# Shaping a minibinder against a Ketobacter macro domain

The target, a macro domain-containing protein from Ketobacter sp.: MLQIKVVHGDMLDQRVDALIYSTNAHLNLSGGVGKSLIERFGGKIQERLIQSARDQVIGKIEPGFVINCRTEAMPWRLLIHTVATDDMYYTDPEIVRSVLADALDICDQTYGVSVIATSALGCGYGDLTHQHFAKILASVVSEYRDTDLTELRVVCNSIDYVYELKSVLG

The starting design, a 64-residue minibinder: RVRIRPRAPDPVKVSARREGDRYEITITLDGRTLRVSSASNIVQQRVTARDGRRLYVFLILQDE

Backbone model:
Amino acid sequence: MLQIKVVHGDMLDQRVDALIYSTNAHLNLSGGVGKSLIERFGGKIQERLIQSARDQVIGKIEPGFVINCRTEAMPWRLLIHTVATDDMYYTDPEIVRSVLADALDICDQTYGVSVIATSALGCGYGDLTHQHFAKILASVVSEYRDTDLTELRVVCNSIDYVYELKSVLG
Amino acid sequence: RVRIRPRAPDPVKVSARREGDRYEITITLDGRTLRVSSASNIVQQRVTARDGRRLYVFLILQDE
Repeated sequence: MLQIKVVHGDMLDQRVDALIYSTNAHLNLSGGVGKSLIERFGGKIQERLIQSARDQVIGKIEPGFVINCRTEAMPWRLLIHTVATDDMYYTDPEIVRSVLADALDICDQTYGVSVIATSALGCGYGDLTHQHFAKILASVVSEYRDTDLTELRVVCNSIDYVYELKSVLG
Repeated sequence: RVRIRPRAPDPVKVSARREGDRYEITITLDGRTLRVSSASNIVQQRVTARDGRRLYVFLILQDE
């Protein structure tokens, strides 16, 4: 059974099999988790993200797309970029639900992946509240009953957001 | 044989087969057909139906 945990900490310090985080449709790793990835691992990750998108997406990158980036020389088996918000800082909850479900499907179908960390998709640059994200997350996770996935960890850099998520998730 | 998950949204039709180290994918909507040869087992596209709906096609392809 896939269990949800809420953690106060840094996404890149998580000892997990997969990371799920949000970028915009331009795929620029200029803020948030994306910037931290560049700072820690260098600029080649930007090139790998763009090439992975070319390999996986037909046409223009838009909100709702999910890109599995190659993770060479990184501690995670999967690094999953979700395009959860548009450039206008509006977040469609159905897009967040869709990218989260698609990211978890990639994880579920990848050998050796059982523990996953995610940021609160659509809550940084978007206008989705952490409580609304938690409701979406609980709903999506409830569909993973016969799975090798064991833990989905929501990682927040603010204790206030941890409390908001836990007010829904327990 | 190739398994496709998740299912494409109605009315999009998708089929795929493995050809060597590539997947040969056919995506059909409103009588139009797109054929894609992909080295990746993940393929996705935004398509627009004749009635104006914007549909997301997200495929994970696996050999069975």

The site combined a strand and loop surface of the target, around Ile58, Glu62, Phe65 and Val66, with helical faces bearing Asp55, Gln56, Asp102, Asp105, Ile106 and Gln109. Each candidate carried swaps in the binder and was compared with the baseline, the best design up to that point. All structures and outcomes here were computed, and no affinity was measured.

## Candidate 1

Gln44Leu and Gln62Asn made the modelled interaction far weaker, leaving no reliable pose. On binder strand 5, Gln44 had paired backbones with target Gln56 and Ile58 and hydrogen-bonded to the backbone of target Val66. Leucine's side chain cannot make that last bond, and the shorter Asn62 may have fallen short of target Gln109.

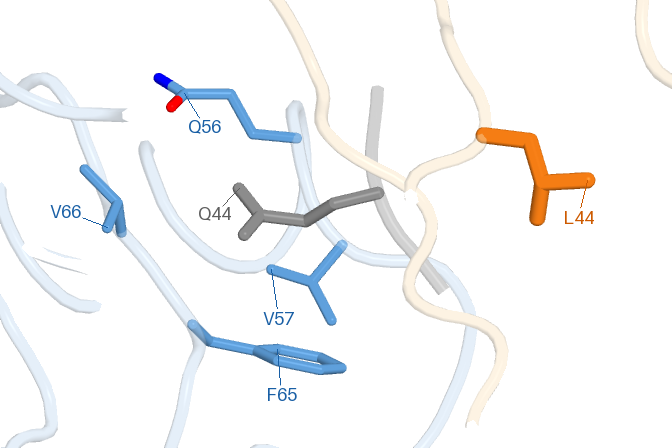
Gln44Leu overlaid on the earlier pose near target Gln56, Phe65 and Val66, with the old side chain gray, the new one orange and target residues blue. Here and below, any dashes link polar atoms that lie close in one sampled model; the description keeps to bonds found in a majority of the models.

## Candidate 2

With Ile42Leu and Phe58Trp, the modelled interaction weakened sharply and its geometry became uncertain. Binder Ile42 had rested against target Gln56 and Ile106, and Phe58, on strand 6, against target Asp102 and Ile106. Altered branching or a larger ring may have spoiled the fit around their shared partner.

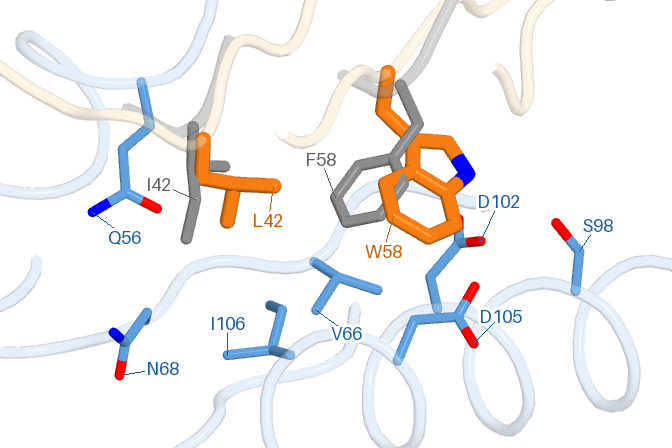
Ile42Leu and Phe58Trp overlaid on the earlier pose near target Gln56, Asp102 and Ile106.

## Candidate 3

Arg3Phe with Ile42Ala gave a much weaker modelled interaction and no dependable placement. Arg3, on binder strand 1, had only grazed target Gln109, so the likelier cost was alanine's inability to fill the space beside target Ile106.

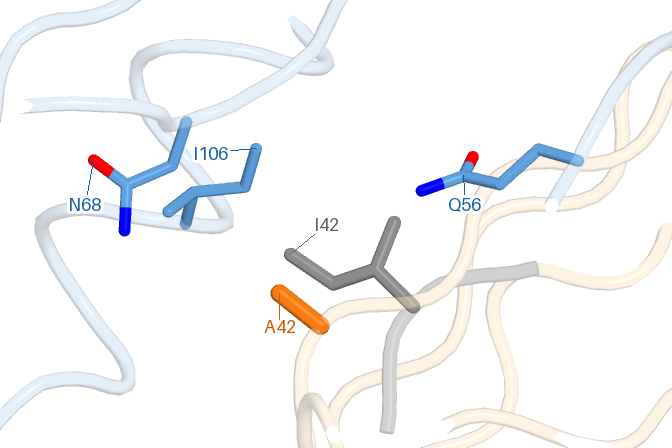
Ile42Ala beside target Gln56, Asn68 and Ile106.

## Candidate 4

After Gln45Glu and Arg46Phe, both on strand 5, the modelled interaction was far weaker and the pose unresolved. Binder Arg46 had formed a salt bridge with target Glu62 and a hydrogen bond to the backbone of target Pro63. Phenylalanine can make neither, while Glu45 would put a charge beside the target's nonpolar Ile58.

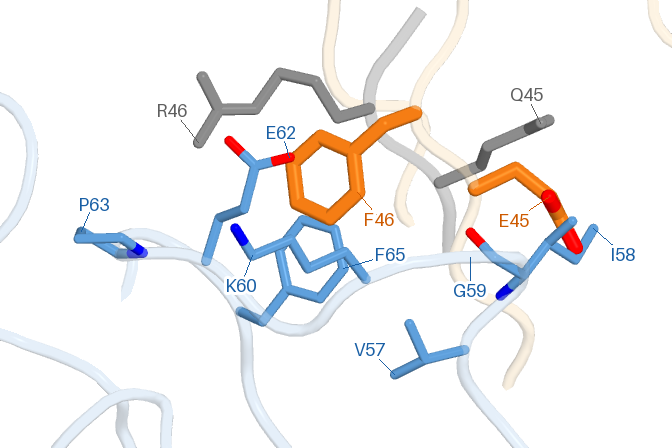
Gln45Glu and Arg46Phe overlaid on the earlier pose near target Ile58, Glu62 and Pro63.

## Candidate 5

Ile42Met and Gln44Ile greatly weakened the modelled interaction, and no convincing complex emerged. Isoleucine lacks the amide for bonding to target Val66, and flexible methionine may have fitted less snugly against target Ile106.

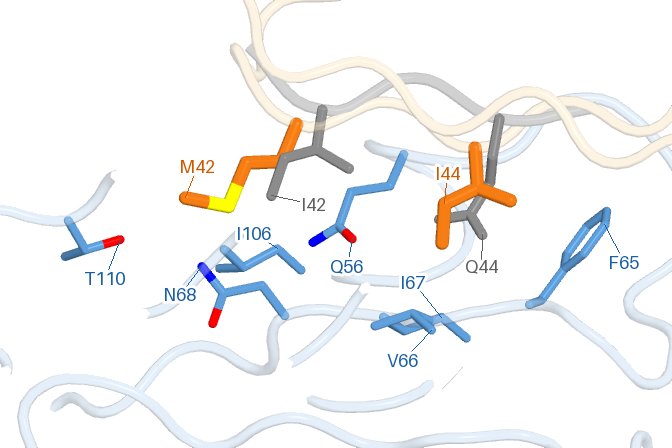
Ile42Met and Gln44Ile near target Gln56, Val66 and Ile106.

## Candidate 6

Combining Arg46Asn with Ile60Arg left the modelled interaction much weaker, without a trustworthy pose. Asparagine gave up the charge that had paired with target Glu62. On strand 6, Ile60 had nestled against target Asp105, Ile106 and Gln109, a spot perhaps ill suited to a long, charged side chain.

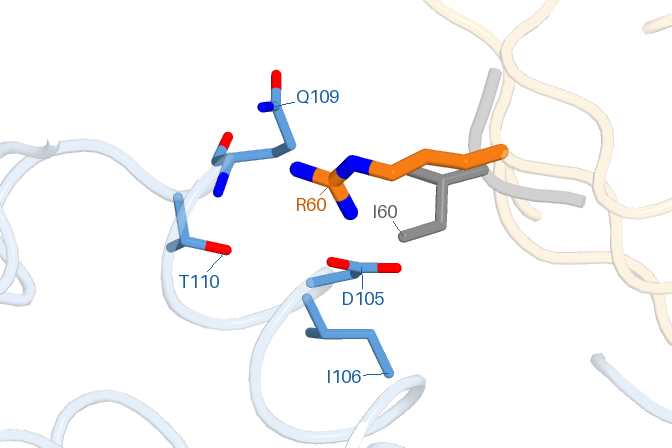
Ile60Arg near target Asp105, Ile106 and Gln109.

## Candidate 7

For Ile42Val with Ile60Gln, the modelled interaction again fell steeply and the binder found no clear position. Both isoleucines had touched target Ile106, so shortening one and making the other polar plausibly eroded a shared hydrophobic patch.

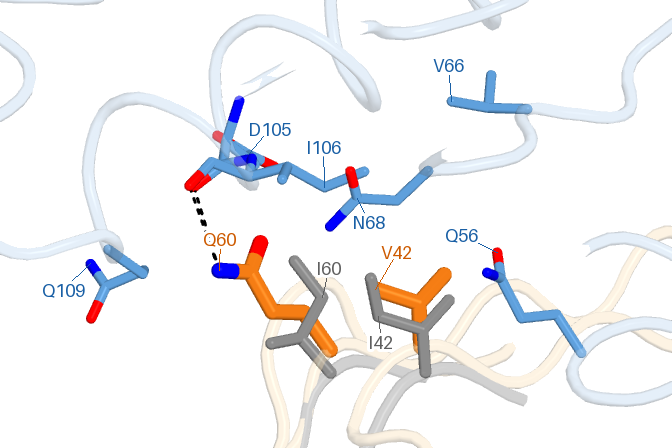
Ile42Val and Ile60Gln near target Gln56, Ile106 and Gln109.

## Candidate 8

Gln45Leu and Tyr56His made the modelled interaction stronger, and this candidate became the baseline. Leu45 kept the contact with target Ile58, probably offering it a better nonpolar partner. On strand 6, His56 still lay against target Phe65 but lost tyrosine's contact with Ile95, and its hydrogen bond went to the target backbone at Gly64 instead of Pro63. Either swap could have supplied the gain.

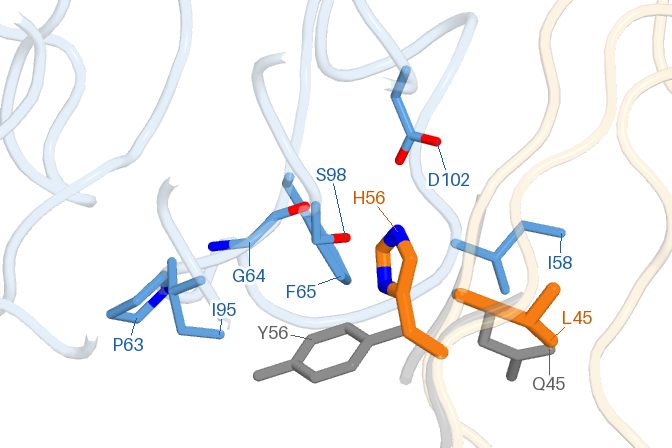
Gln45Leu and Tyr56His near target Ile58, Gly64 and Phe65.

## Candidate 9

Ser40Lys and Gln44Glu produced a far weaker modelled interaction with no credible pose. Ser40, in a binder loop, had touched target Asp55, where lysine might seem a good match. Glutamate, however, keeps glutamine's shape without its hydrogen-bond donor, which may have cost the link to the backbone of target Val66.

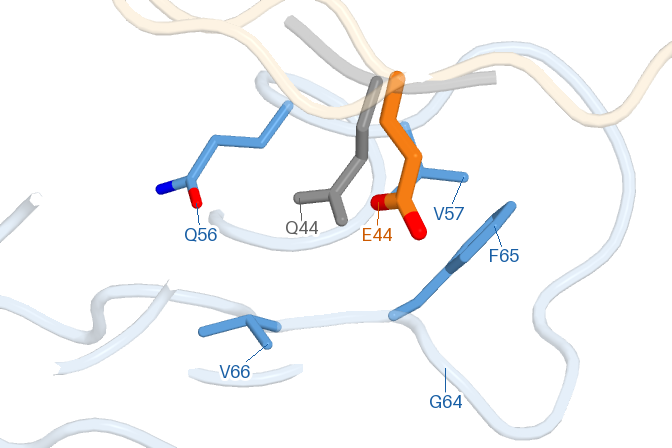
Gln44Glu overlaid on the earlier pose near target Gln56, Phe65 and Val66.

## Candidate 10

The modelled interaction weakened with Lys13Arg and Gln62Arg. Binder position 13, on strand 2, had no lasting target contact in either form. On strand 6, Gln62 had hydrogen-bonded to target Gln109, which Arg62 merely brushed. Binder Arg3 gained a salt bridge to target Asp105, but Arg5 lost one to target Asp108 and His56 lost its bond to target Gly64.

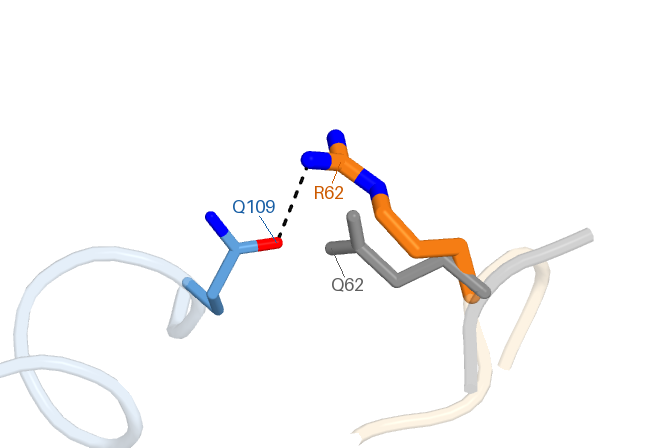
Gln62Arg beside target Gln109.

## Candidate 11

Pairing Pro11Ile with Gln62Arg strengthened the modelled interaction, and both swaps entered the baseline. This time Arg62 hydrogen-bonded to target Gln109. Binder Arg7 gained a bond to target Tyr144, although His56 lost its bond to target Gly64. Ile11 sat in a loop without steady target contact, so any contribution was presumably indirect, and the effect of Arg62 appeared to depend on the accompanying swap.

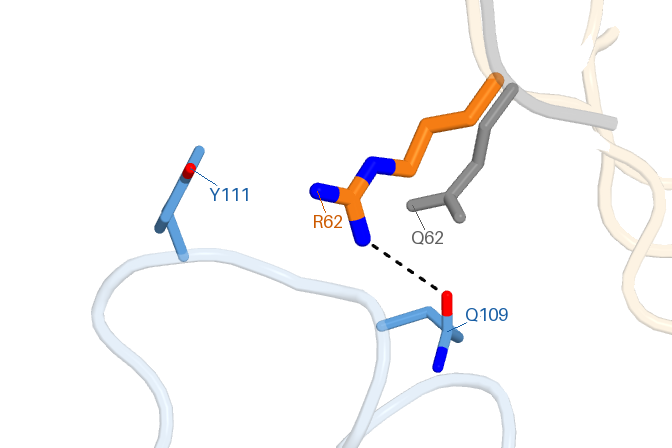
Gln62Arg near target Gln109 and Tyr111.

## Candidate 12

Phe58Leu and Arg62Leu yielded a weaker modelled interaction. Binder Leu58 still touched target Asp102 but no longer reached Ile106, suggesting that the ring had filled that space better. Leu62 lost the hydrogen bond to target Gln109, and binder Arg7 let go of target Tyr144.

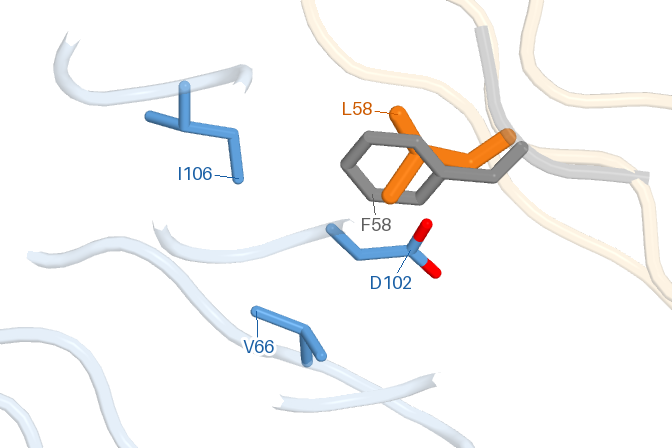
Phe58Leu near target Val66, Asp102 and Ile106.

## Candidate 13

With Lys13Arg and Glu64Arg, the modelled interaction became much weaker. Neither position, including 64 at the binder's tail, held a steady target contact before or after, so direct contacts did not explain the loss. Elsewhere, binder Arg1 and Arg3 replaced Arg5 and Arg7 in salt bridges to target Asp105, hinting that strand 1 had shifted.

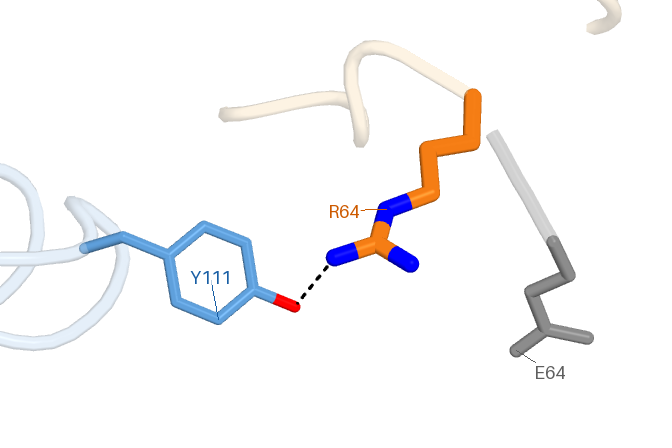
Glu64Arg near target Tyr111, with the old binder overlaid on the new pose.

## Candidate 14

Ser40Ala with Glu64Arg also weakened the modelled interaction greatly. Ala40 still touched target Asp55, and Arg64 found no stable partner. Binder Arg7, however, lost its contacts with target Ala101, Asp105 and Tyr144, which new salt bridges from binder Arg3 and Arg5 apparently could not offset.

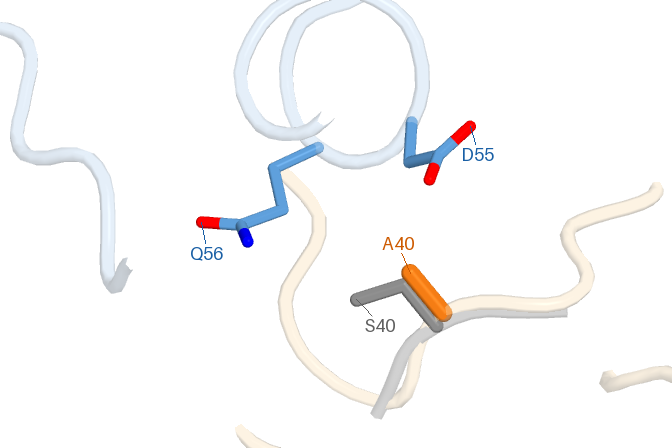
Ser40Ala beside target Asp55 and Gln56.

## Candidate 15

A weaker modelled interaction followed the loop swaps Ile11Asp and Ser40Ala. Ala40 stayed against target Asp55, and position 11 remained without a regular partner. The contacts left this result unexplained, though added negative charge might be unwelcome near so acidic a site.

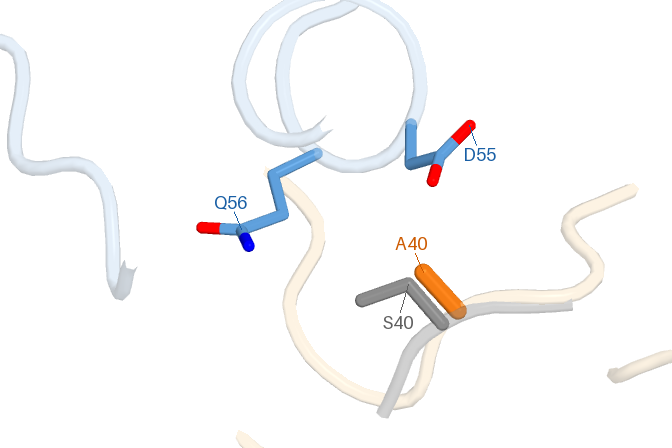
Ser40Ala next to target Asp55 and Gln56.

## Candidate 16

Arg7Gln and Leu45Val made the modelled interaction far weaker. On strand 1, Arg7 had formed salt bridges with target Asp105 and Glu143, bonded to Tyr144 and leaned on Ala101, whereas Gln7 kept no steady contact. Val45 still touched target Ile58, so losing arginine's charge and reach was the more likely cause.

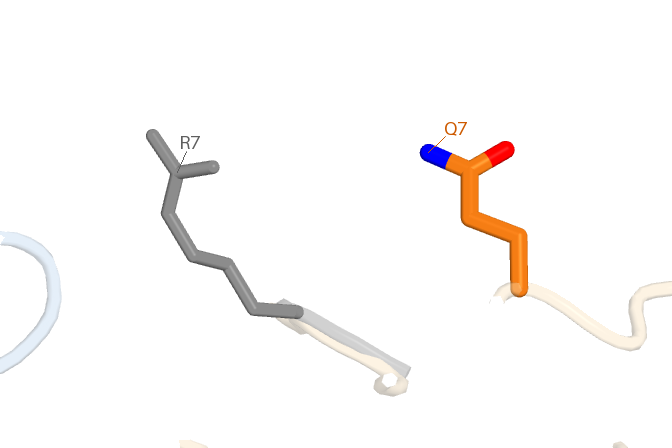
Arg7Gln with the old binder overlaid on the new pose, and no target residue close enough to be drawn.

## Candidate 17

The modelled interaction declined with Arg5Lys and Leu45Ala. Binder Arg5 had bridged target Asp105 and Asp108, but Lys5 engaged target Ser98 and Asp102 instead, and the neighbouring Arg7 lost several contacts. Charge alone seemed insufficient to hold strand 1 in place, although Ala45, still touching target Ile58, also offered less nonpolar surface.

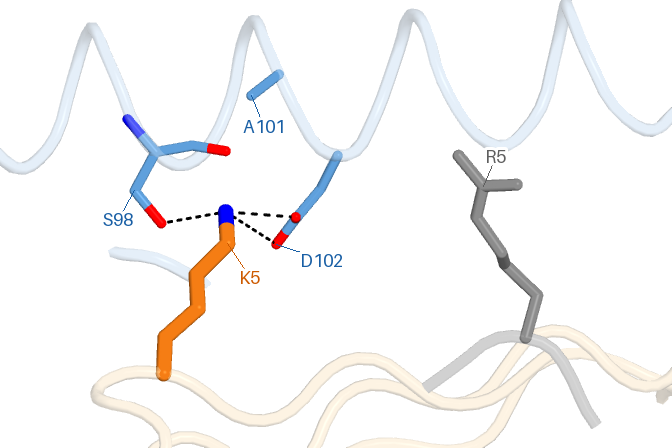
Arg5Lys near target Ser98, Ala101 and Asp102, with the old binder overlaid on the new pose.

## Candidate 18

Arg54Pro and Arg62Leu left the modelled interaction much weaker. Pro54 abolished a salt bridge to target Glu62 and, lacking a backbone NH, may have distorted strand 6. Binder Leu62 bonded to target Gln109 only through its backbone, and Arg7 lost touch with target Ala101 and Tyr144.

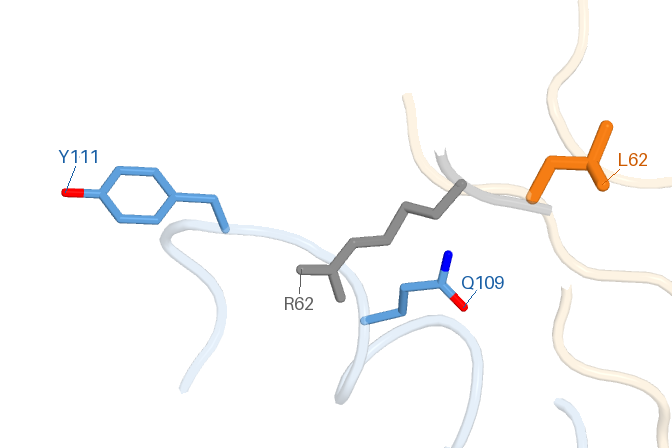
Arg62Leu near target Gln109 and Tyr111.

## What the predictions favor

Candidate 11 was the best design overall, carrying Pro11Ile, Gln45Leu, Tyr56His and Gln62Arg. Its modelled interaction was far stronger than the starting design's, and its interface was predicted with confidence.

Its sequence: RVRIRPRAPDIVKVSARREGDRYEITITLDGRTLRVSSASNIVQLRVTARDGRRLHVFLILRDE

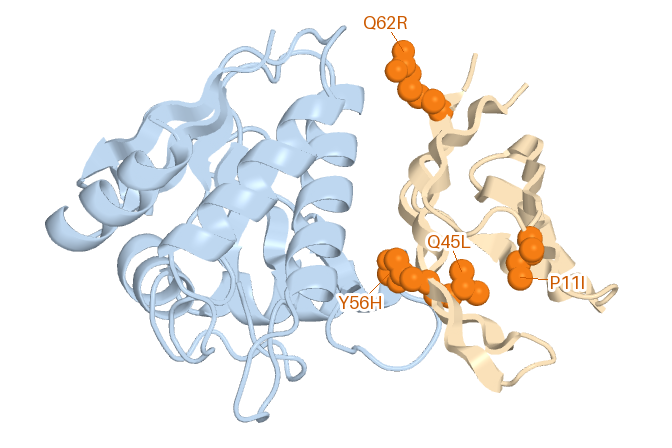
The final complex, with the target pale blue, the binder pale orange and the side chains that differ from the start as orange spheres.

Because swaps came in pairs, preferences at single positions remain inferences. The predictions favored a binder strand paired with the target backbone at Gln56 and Ile58, with glutamine at binder position 44 bonding to target Val66. They favored hydrophobic cover, from binder Ile42, Phe58 and Ile60 over target Ile106 and from Leu45 against target Ile58. Binder His56 lay against target Phe65 and bonded to Asp102, while binder Arg62 bonded to target Gln109.

Around this core, the models favored arginines matched to particular acids: binder Arg46 and Arg54 with target Glu62, Arg5 with target Asp105 and Asp108, and Arg7 with target Asp105 and Glu143. The changes to avoid, by these predictions, were replacing Gln44, reshaping the side chains around target Ile106, removing those arginines, and adding arginine at binder positions 13 or 64, where it had no steady partner.